# A nanobody against a Cas6b C-terminal domain-containing protein

The starting design is a nanobody that lays CDR2, CDR3 and part of its framework across a helix and neighbouring strands of the target, a Cas6b C-terminal domain-containing protein from Bacteroidota.

Target sequence: MKKLRLLSVSFDSHLQPWDLPKFRGAVARKVGLEHEWFHNHDNSEASPDPSKGGEMGDGENTPFGAGAGKPRYHHRYPLIQYKIDTHGRQMRPMLLCLDDCIEEAHHFFSQADWSLRIGDQVHDMRIARLHVDQINLNVWEQPFTYRLHKWRALNSENFKEWQQMDGLAEKYAFLENILAANILSFARGVGWTLDKRFEVKITRLQKEEWVSFKRIKVLAFTVEFKVNISLPEYIGLGQGAGEGFGVVRRQSIPNKNQRPE

Starting design: EVQLVESGGGLVQAGGSLRLFCAASGFTFSDYNMAWLRQAPGKRREWVAMILKNGKTFYADSVKDRFTISRDNAKNTVSLQMNSLKPEDTAIYFCAAARELAFGFEELYDHWGQGTQVTVSS

Computed backbone of the complex, before any changes:
Amino acid sequence: MKKLRLLSVSFDSHLQPWDLPKFRGAVARKVGLEHEWFHNHDNSEASPDPSKGGEMGDGENTPFGAGAGKPRYHHRYPLIQYKIDTHGRQMRPMLLCLDDCIEEAHHFFSQADWSLRIGDQVHDMRIARLHVDQINLNVWEQPFTYRLHKWRALNSENFKEWQQMDGLAEKYAFLENILAANILSFARGVGWTLDKRFEVKITRLQKEEWVSFKRIKVLAFTVEFKVNISLPEYIGLGQGAGEGFGVVRRQSIPNKNQRPE
Amino acid sequence: EVQLVESGGGLVQAGGSLRLFCAASGFTFSDYNMAWLRQAPGKRREWVAMILKNGKTFYADSVKDRFTISRDNAKNTVSLQMNSLKPEDTAIYFCAAARELAFGFEELYDHWGQGTQVTVSS
């Protein structure tokens, strides 16, 4: 079992989902580029993959020049995430901070001026909603039901494999394996070592759609699924997890009251 | 010895106001974030408000726009102005100090007060 700390801050402003990259960029500029958690990338074309366990250093051959002193971006699960808070039918920019990265939020909140230039407008980033929680991550006896919004499940390799599939059962099994891997990536990212196996079941593939992201189209799924893990609301799974893709939403009442207090 | 001493609690009618005070001693007050937490009967202690050493403030959604946290580094005090009080605000209110962004994460607080009772009658 892992006790996961969570901070979410929604700002009293308006932001469209396609402007999340601009919000991220504005926050990253305000806090400074040395604060890597604010600008992590999960697109390998935009950032070189870290070598096996190595930080950037003198012995690394990279396209960015190892001796140049530039920090390397990495493809770890993002512990600082950028979301749209839709509570009350609003569309508010939200910062979600997990575990030790709650303290990294200090680099933004310690600023004398929180205003951000997002696109061609300056936004006052006054706090509209603040949520602080501690969630018990465990493998439970009974499953929970979730909806996964705009899930970028596929990389270029398994997109080719997906295109060759004809059977519905084969498609569901394929996506279930990817979702299980995405949940394991989250677990590793928050320092949770699972001591039990878990099972993922996709109960409905609600939508398969092309969405615009950074001037390209990406394939995204909206699915309903069950897993016997208590996933936090609003965390991202899959590609773009830090930038509004693969957003986990809890569904109605779970089977029996197995959730911790 | 480090001390945080709350005062200003009491009985108040719904819709009324109270101001809580917390006097700090035995540590460098200006190096700490200060917070108020509260515990209602039979419930877990919950975070109410926090003021950073730089003066920035944070509020739980249940008290936003009704409560105001402030600090006076010259007097080593933190206060909580509570307006438009409701029966659900009835609790023991605790002052606490942390060097980190502690919010409701009780293990991150270095120092705690004894608490002061606030009772809001309907």
């Amino acid at each position: 079992m892992k006790k996961l700390r969570l901070l979410s801050v929604s700002f009293d402003s308006h932001l469209q989902p396609w402007d999340l990259p601009k919000f991220r960029g504005a926050v990253a500029r305000k806090v400074g580029l040395e604060h890597e958690w604010f600008h992590n990338h999960d697109n390998s074309e935009a950032s070189p993959d870290p070598s096996k366990g190595g930080e950037m250093g003198d012995g690394e051959n990279t396209p960015f020049g190892a001796g140049a002193g530039k920090p390397r971006y990495h493809h770890r699960y993002p512990l600082i995430q950028y979301k749209i808070d839709t509570h009350g039918r609003q569309m508010r920019p939200m910062l979600l901070c997990l575990d030790d990265c709650i303290e990294e939020a200090h680099h933004f909140f310690s600023q004398a001026d929180w205003s951000l230039r997002i696109g061609d407008q300056v936004h006052d980033m006054r706090i509209a909603r603040l949520h602080v929680d501690q969630i018990n991550l465990n493998v439970w006896e009974q499953p929970f039901t979730y909806r996964l919004h705009k899930w970028r499940a596929l990389n270029s390799e398994n997109f080719k494999e997906w295109q060759q599939m004809d059977g519905l059962a084969e498609k569901y099994a394929f996506l279930e394996n990817i979702l299980a891997a995405n949940i394991l990536s989250f677990a590793r990212g928050v320092g949770w070592t699972l001591d039990k196996r878990f099972e993922v079941k996709i109960t409905r593939l609600q939508k398969e759609e092309w969405v615009s992201f950074k001037r390209i189209k990406v394939l995204a799924f909206t699915v309903e699924f069950k897993v016997n893990i208590s996933l936090p609301e609003y965390i991202g799974l899959g590609q773009g997890a830090g930038e509004g893709f693969g957003v986990v939403r809890r569904q109605s009442i779970p089977n029996k009251n197995q959730r911790p207090e | 010895e480090v001390q945080l001493v709350e005062s200003g609690g009491g009985l108040v009618q719904a819709g009324g106001s109270l101001r809580l005070f917390c006097a700090a001693s035995g540590f460098t007050f200006s190096d700490y974030n200060m917070a108020w937490l509260r515990q209602a009967p039979g419930k877990r202690r919950e975070w109410v408000a926090m003021i950073l050493k730089n003066g920035k403030t944070f509020y739980a959604d249940s008290v936003k726009d009704r409560f105001t946290i402030s600090r006076d580094n010259a007097k080593n005090t933190v206060s909580l102005q509570m307006n438009s009080l409701k029966p659900e605000d009835t609790a023991i209110y605790f002052c606490a100090a942390a060097r980190e962004l502690a919010f409701g994460f009780e293990e991150l607080y270095d120092h705690w007060g004894q608490g002061t009772q606030v009772t809001v009658s309907s």

Numbering is sequential along each chain, and residues are the binder's unless assigned to the target. In CDR2, Phe58 rests against the target's Phe109, Trp114, Ile127 and Leu130. In CDR3, Leu101 meets the helix, Phe103 and Phe105 cover the strands, and Glu107 forms a salt bridge with target Arg5. Trp47 and Asp61 add framework contacts.

All structures and binding effects here are model predictions, and experiments might show otherwise. Each variant is compared with its parent, the best design so far.

## The CDR2 and CDR3 contacts

As for tryptophan in place of Phe58, the binder is predicted to end up binding far worse. No reliable pose emerges. The larger double ring may not fit the hydrophobic patch that phenylalanine occupies.

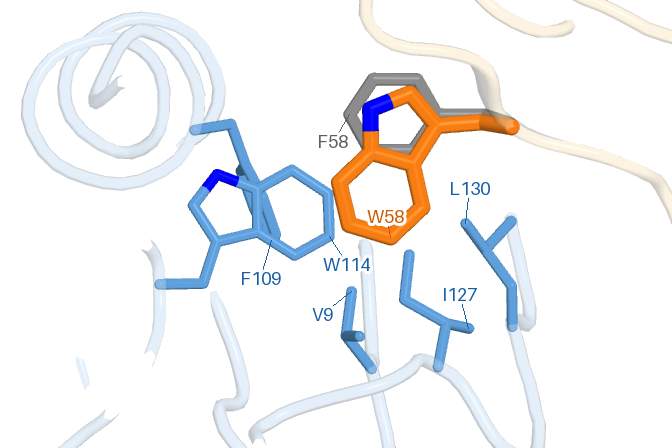
Tryptophan (orange) in place of Phe58 (gray), overlaid on the parent's pose, with target Phe109, Trp114, Ile127 and Leu130 in blue. Here and below, any dashes link polar atoms that lie close in one sampled model; the text goes by what most predictions agree on, which may be fewer bonds.

With valine in place of Phe29 and aspartate in place of Phe105, predicted binding is greatly reduced. The binder cannot be placed with confidence. Phe29 has no steady target contact, whereas Phe105 touches the target's Arg5, Ile102 and Val132. Trading that ring for a charge is the likelier cause, though the changes are not separated.

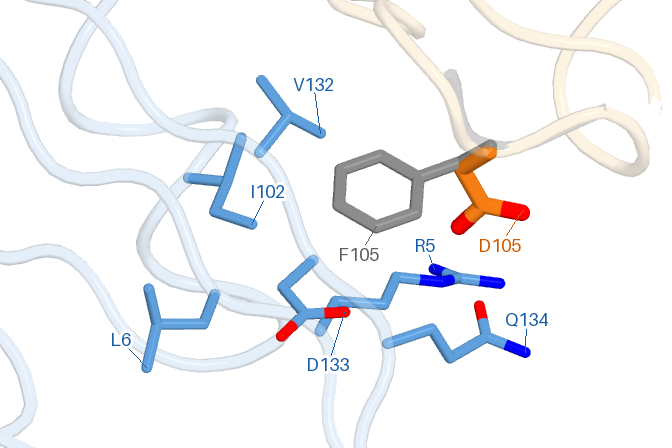
Aspartate in place of Phe105, overlaid on the parent's pose beside target Arg5, Ile102 and Val132.

The variant with lysine in place of Glu100 is expected to bind more tightly than the parent. Glutamate only grazes target Glu103, while lysine lies against it. Replacing a like charge with an opposite one plausibly helps, and Lys100 is carried forward.

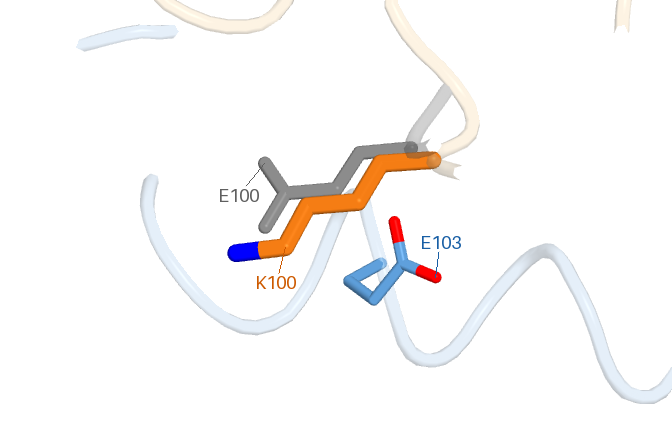
Lysine in place of Glu100, beside target Glu103.

As for tyrosine in place of Phe58, modelled binding improves. The ring keeps the target's Ile127 and Leu130 but leaves its Phe109 and Trp114 to touch and hydrogen-bond with target His106, suggesting that the added hydroxyl finds a useful partner. Elsewhere, Asp61 gains a salt bridge to target Arg129, while Asn54 and Lys56 lose hydrogen bonds to the target backbone. Tyr58 joins the parent.

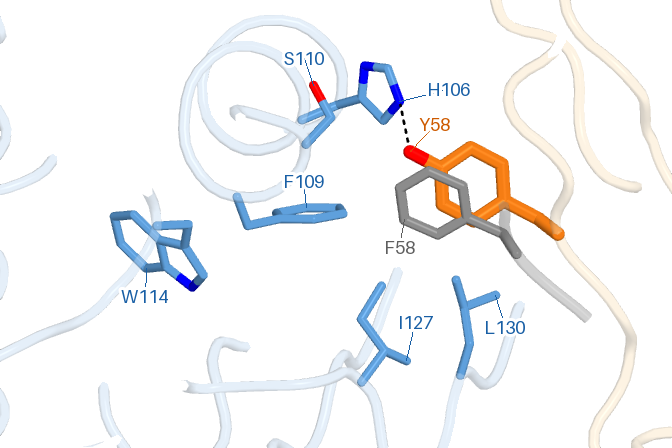
Tyrosine in place of Phe58, among target His106, Phe109, Ile127 and Leu130.

## Around target Arg5 and His106

With tryptophan in place of Leu108, computed binding is reduced. Both side chains lean on target Arg5. Glu107 gains a salt bridge to that arginine and Phe105 loses touch with target Gln134, so the contacts offer no clear explanation.

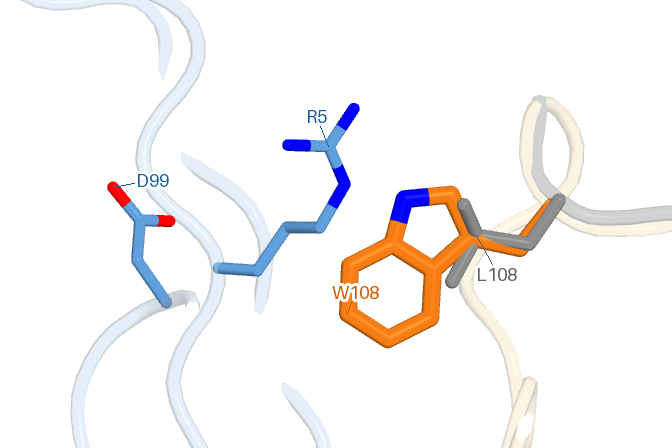
Tryptophan in place of Leu108, near target Arg5 and Asp99.

The variant with valine in place of Tyr58 is predicted to bind less tightly than the parent. Of tyrosine's partners, valine retains only target Ile127, and the pose shifts. It is probably too short to span the patch, and its side chain cannot hydrogen-bond to target His106.

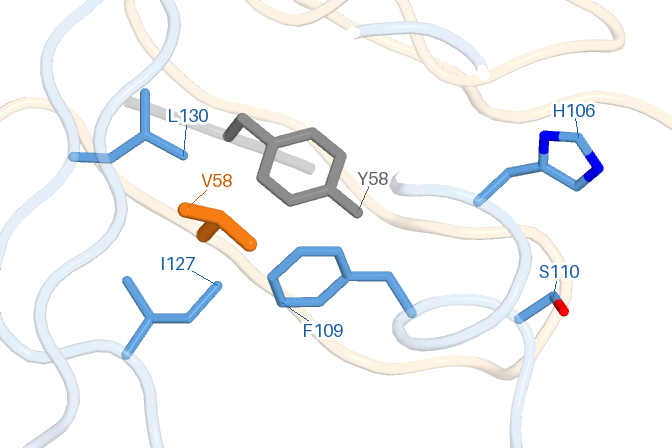
Valine in place of Tyr58, with target His106, Ile127 and Leu130.

As for phenylalanine in place of Tyr58 together with asparagine in place of Phe105, predicted binding ends up far worse. The pose becomes uncertain. One change removes the hydroxyl that bonds to target His106, and the other removes a ring from the strands. Earlier designs dock with Phe58, which casts suspicion on the small, polar asparagine without isolating it.

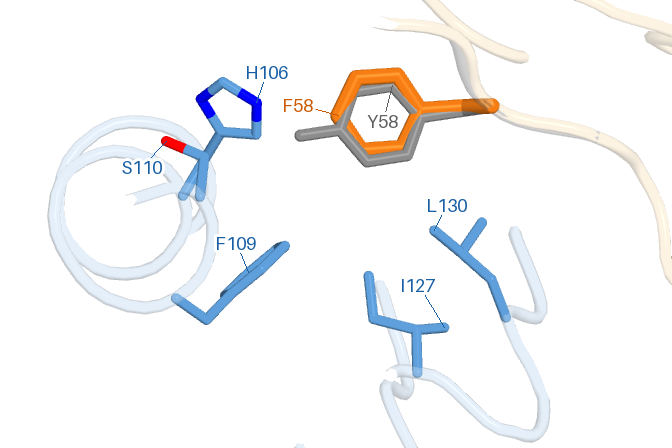
Phenylalanine in place of Tyr58, overlaid on the parent's pose near target His106, Ile127 and Leu130.

## CDR3 across the helix and strands

With methionine in place of Phe103 and tyrosine in place of Phe105, binding is expected to fall sharply. There is no dependable pose to inspect. In the parent, Phe103 sits against the target's Leu7, Leu130 and Val132, with Phe105 alongside. A flexible methionine may cover that surface poorly, but this variant alone cannot assign the loss.

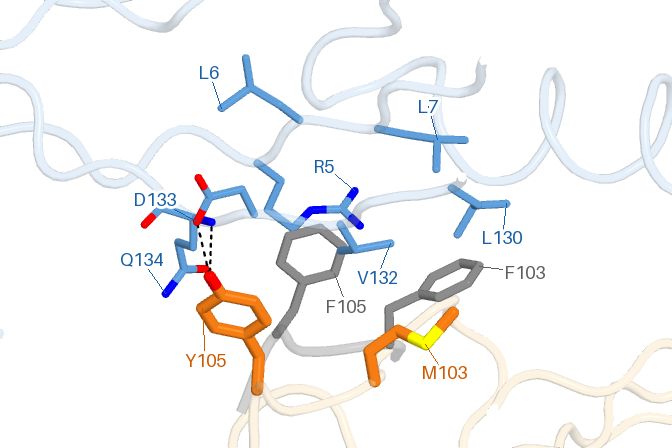
Methionine in place of Phe103 and tyrosine in place of Phe105, with target Arg5, Leu7, Leu130 and Val132.

The variant with phenylalanine in place of Leu101 is predicted to bind far less tightly than the parent. The ring keeps leucine's contacts with target Glu103 and His106 and adds target Ile102, but Phe105 and Glu107 both lose target Gln134. Extra bulk against the helix may disturb the rest of the loop, so added contacts need not mean a better fit.

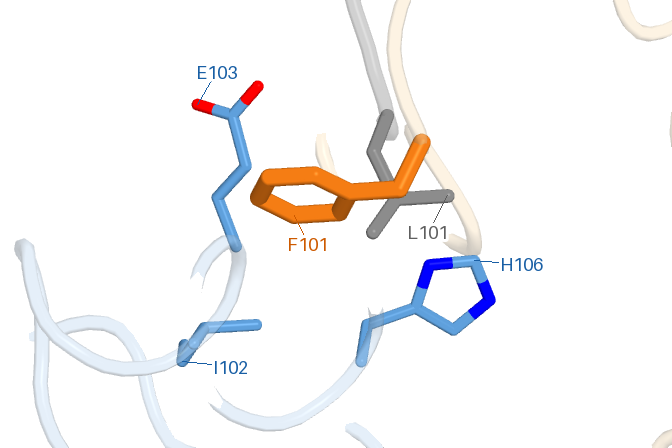
Phenylalanine in place of Leu101, against target Ile102, Glu103 and His106.

As for phenylalanine in place of Tyr58 with aspartate in place of Phe105, the modelled binder ends up binding much worse. It finds no convincing placement. The pair removes the hydroxyl at 58 and puts a carboxylate where a ring covers largely nonpolar surface. Shielding a charge from water is costly, which may contribute.

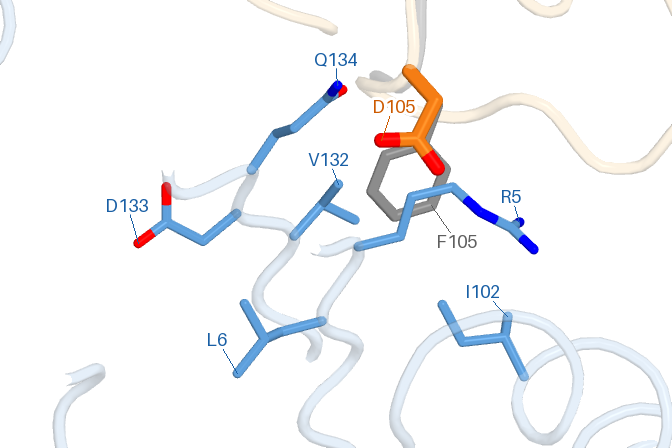
Aspartate in place of Phe105, laid onto the parent's pose with target Arg5, Ile102, Val132 and Gln134.

With tyrosine in place of Phe105 and aspartate in place of Glu107, predicted binding is enhanced. Tyrosine preserves the ring's contacts and adds a hydrogen bond to the backbone of target Leu6. Position 107 exchanges a hydrogen bond to target Gln134 for a salt bridge with target Arg5. Either change could help, and both are carried forward. Since tyrosine is tolerated here, Met103 becomes the stronger suspect in the earlier pairing.

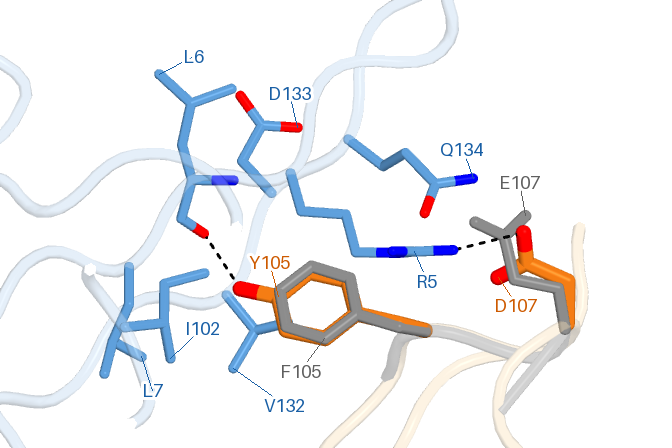
Tyrosine in place of Phe105 and aspartate in place of Glu107, with target Arg5, Leu6 and Gln134.

The variant with threonine in place of Asp107 and tyrosine in place of Leu108 is expected to bind much more weakly than the parent. Its pose is unresolved. Both original residues touch target Arg5, so the lost negative charge, the added bulk or both could be responsible.

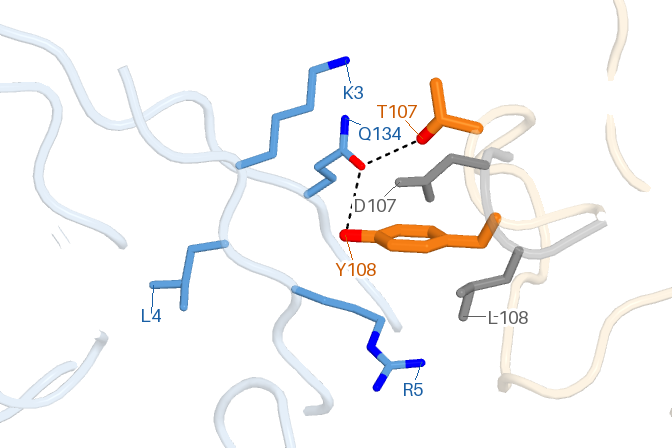
Threonine in place of Asp107 and tyrosine in place of Leu108, near target Lys3, Arg5 and Gln134.

## The CDR2 patch and the strand around target Val132

As for leucine in place of Tyr58, computed binding ends up far worse. Leucine reaches the target's Phe109, Trp114 and Leu130, but the hydrogen bond to target His106 disappears, as does Asp61's salt bridge. Hydrophobic character alone seems insufficient here.

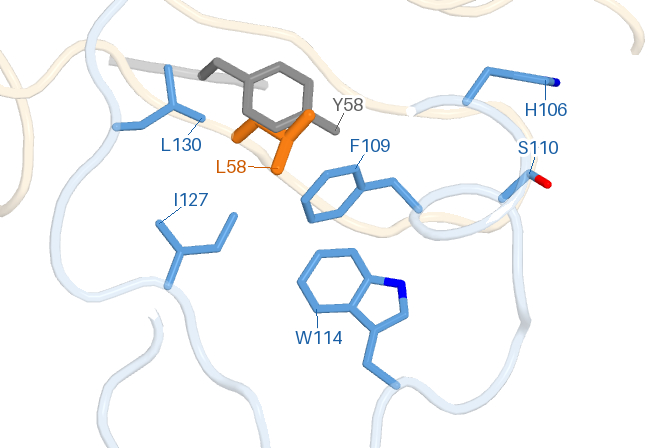
Leucine in place of Tyr58, among target His106, Phe109, Trp114 and Leu130.

With glutamate in place of Tyr105, predicted binding drops steeply. The position loses the target's Arg5, Leu6 and Ile102, and its new charge lies near target Asp133, where repulsion is likely. The pose shifts, taking Trp47 off the strands and bringing Lys100 close to the similarly charged target Arg5.

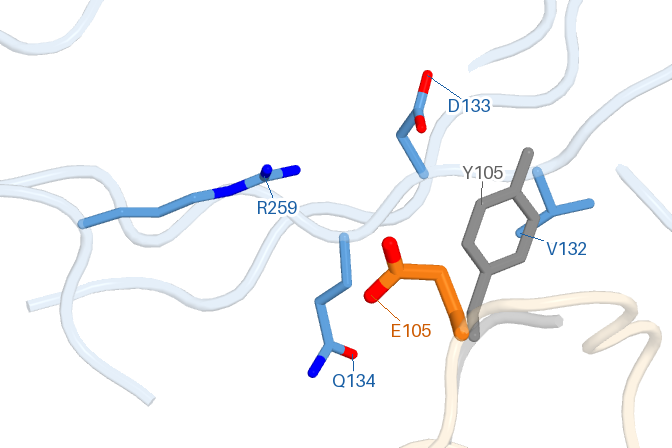
Glutamate in place of Tyr105, with the parent laid onto the new pose near target Val132, Asp133 and Gln134.

The variant with leucine in place of Gly104 is expected to bind about as well as the parent. Glycine just brushes target Val132, whereas leucine lies along target Val132, Asp133 and Gln134. However, Trp47 loses target Leu130 and Tyr58 loses target Ile127. Gains and losses may cancel, and Gly104 stays.

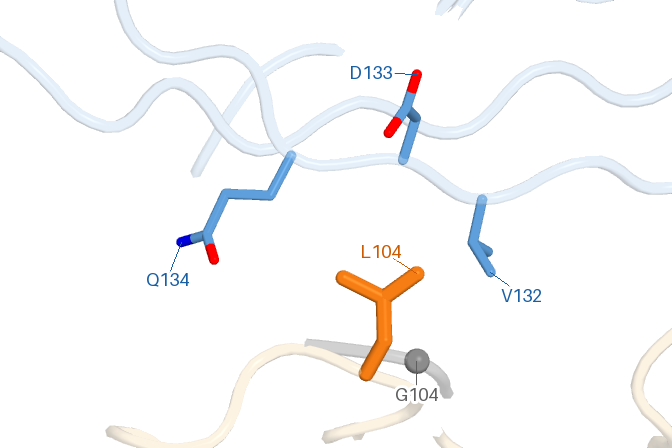
Leucine in place of Gly104, beside target Val132, Asp133 and Gln134.

As for methionine in place of Tyr105, the binder is predicted to bind far worse. Methionine keeps the target's Val132 and Gln134 but loses its Arg5, Leu6 and Ile102. Again the pose moves and Trp47 leaves the strands, suggesting that a flexible nonpolar chain cannot stand in for the ring.

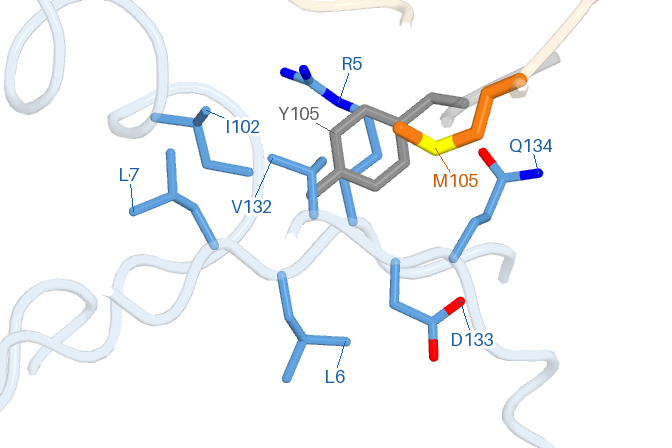
Methionine in place of Tyr105, with target Arg5, Leu6, Ile102, Val132 and Gln134.

## The whole interface

The best design carries Tyr58, Lys100, Tyr105 and Asp107. It is predicted to bind far better than the start, with a confidently modelled interface.

Final design: EVQLVESGGGLVQAGGSLRLFCAASGFTFSDYNMAWLRQAPGKRREWVAMILKNGKTYYADSVKDRFTISRDNAKNTVSLQMNSLKPEDTAIYFCAAARKLAFGYEDLYDHWGQGTQVTVSS

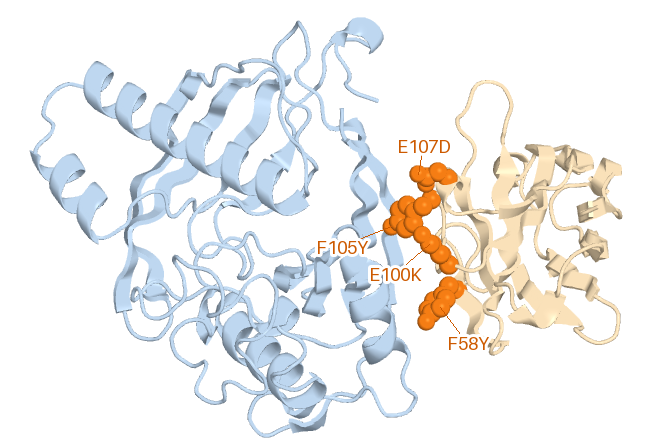
The final complex, with the target pale blue, the binder pale orange and the changed side chains as orange spheres.

The predictions favor single aromatic rings over this target's hydrophobic surface. Position 58 does best with tyrosine, which also bonds to target His106, while tryptophan, leucine and valine fare worse. Phe103 and Tyr105 cover the strands, supported by Trp47 and Asp61. Around them, the predictions favor complementary charges: lysine at 100 beside target Glu103, and aspartate at 107, tested together with Tyr105, beside target Arg5.

They argue against replacing the ring at 105 with an acidic, small polar or flexible side chain, and against enlarging Leu101 or Leu108 to the aromatics tried. Position 104 accepts leucine without a predicted gain.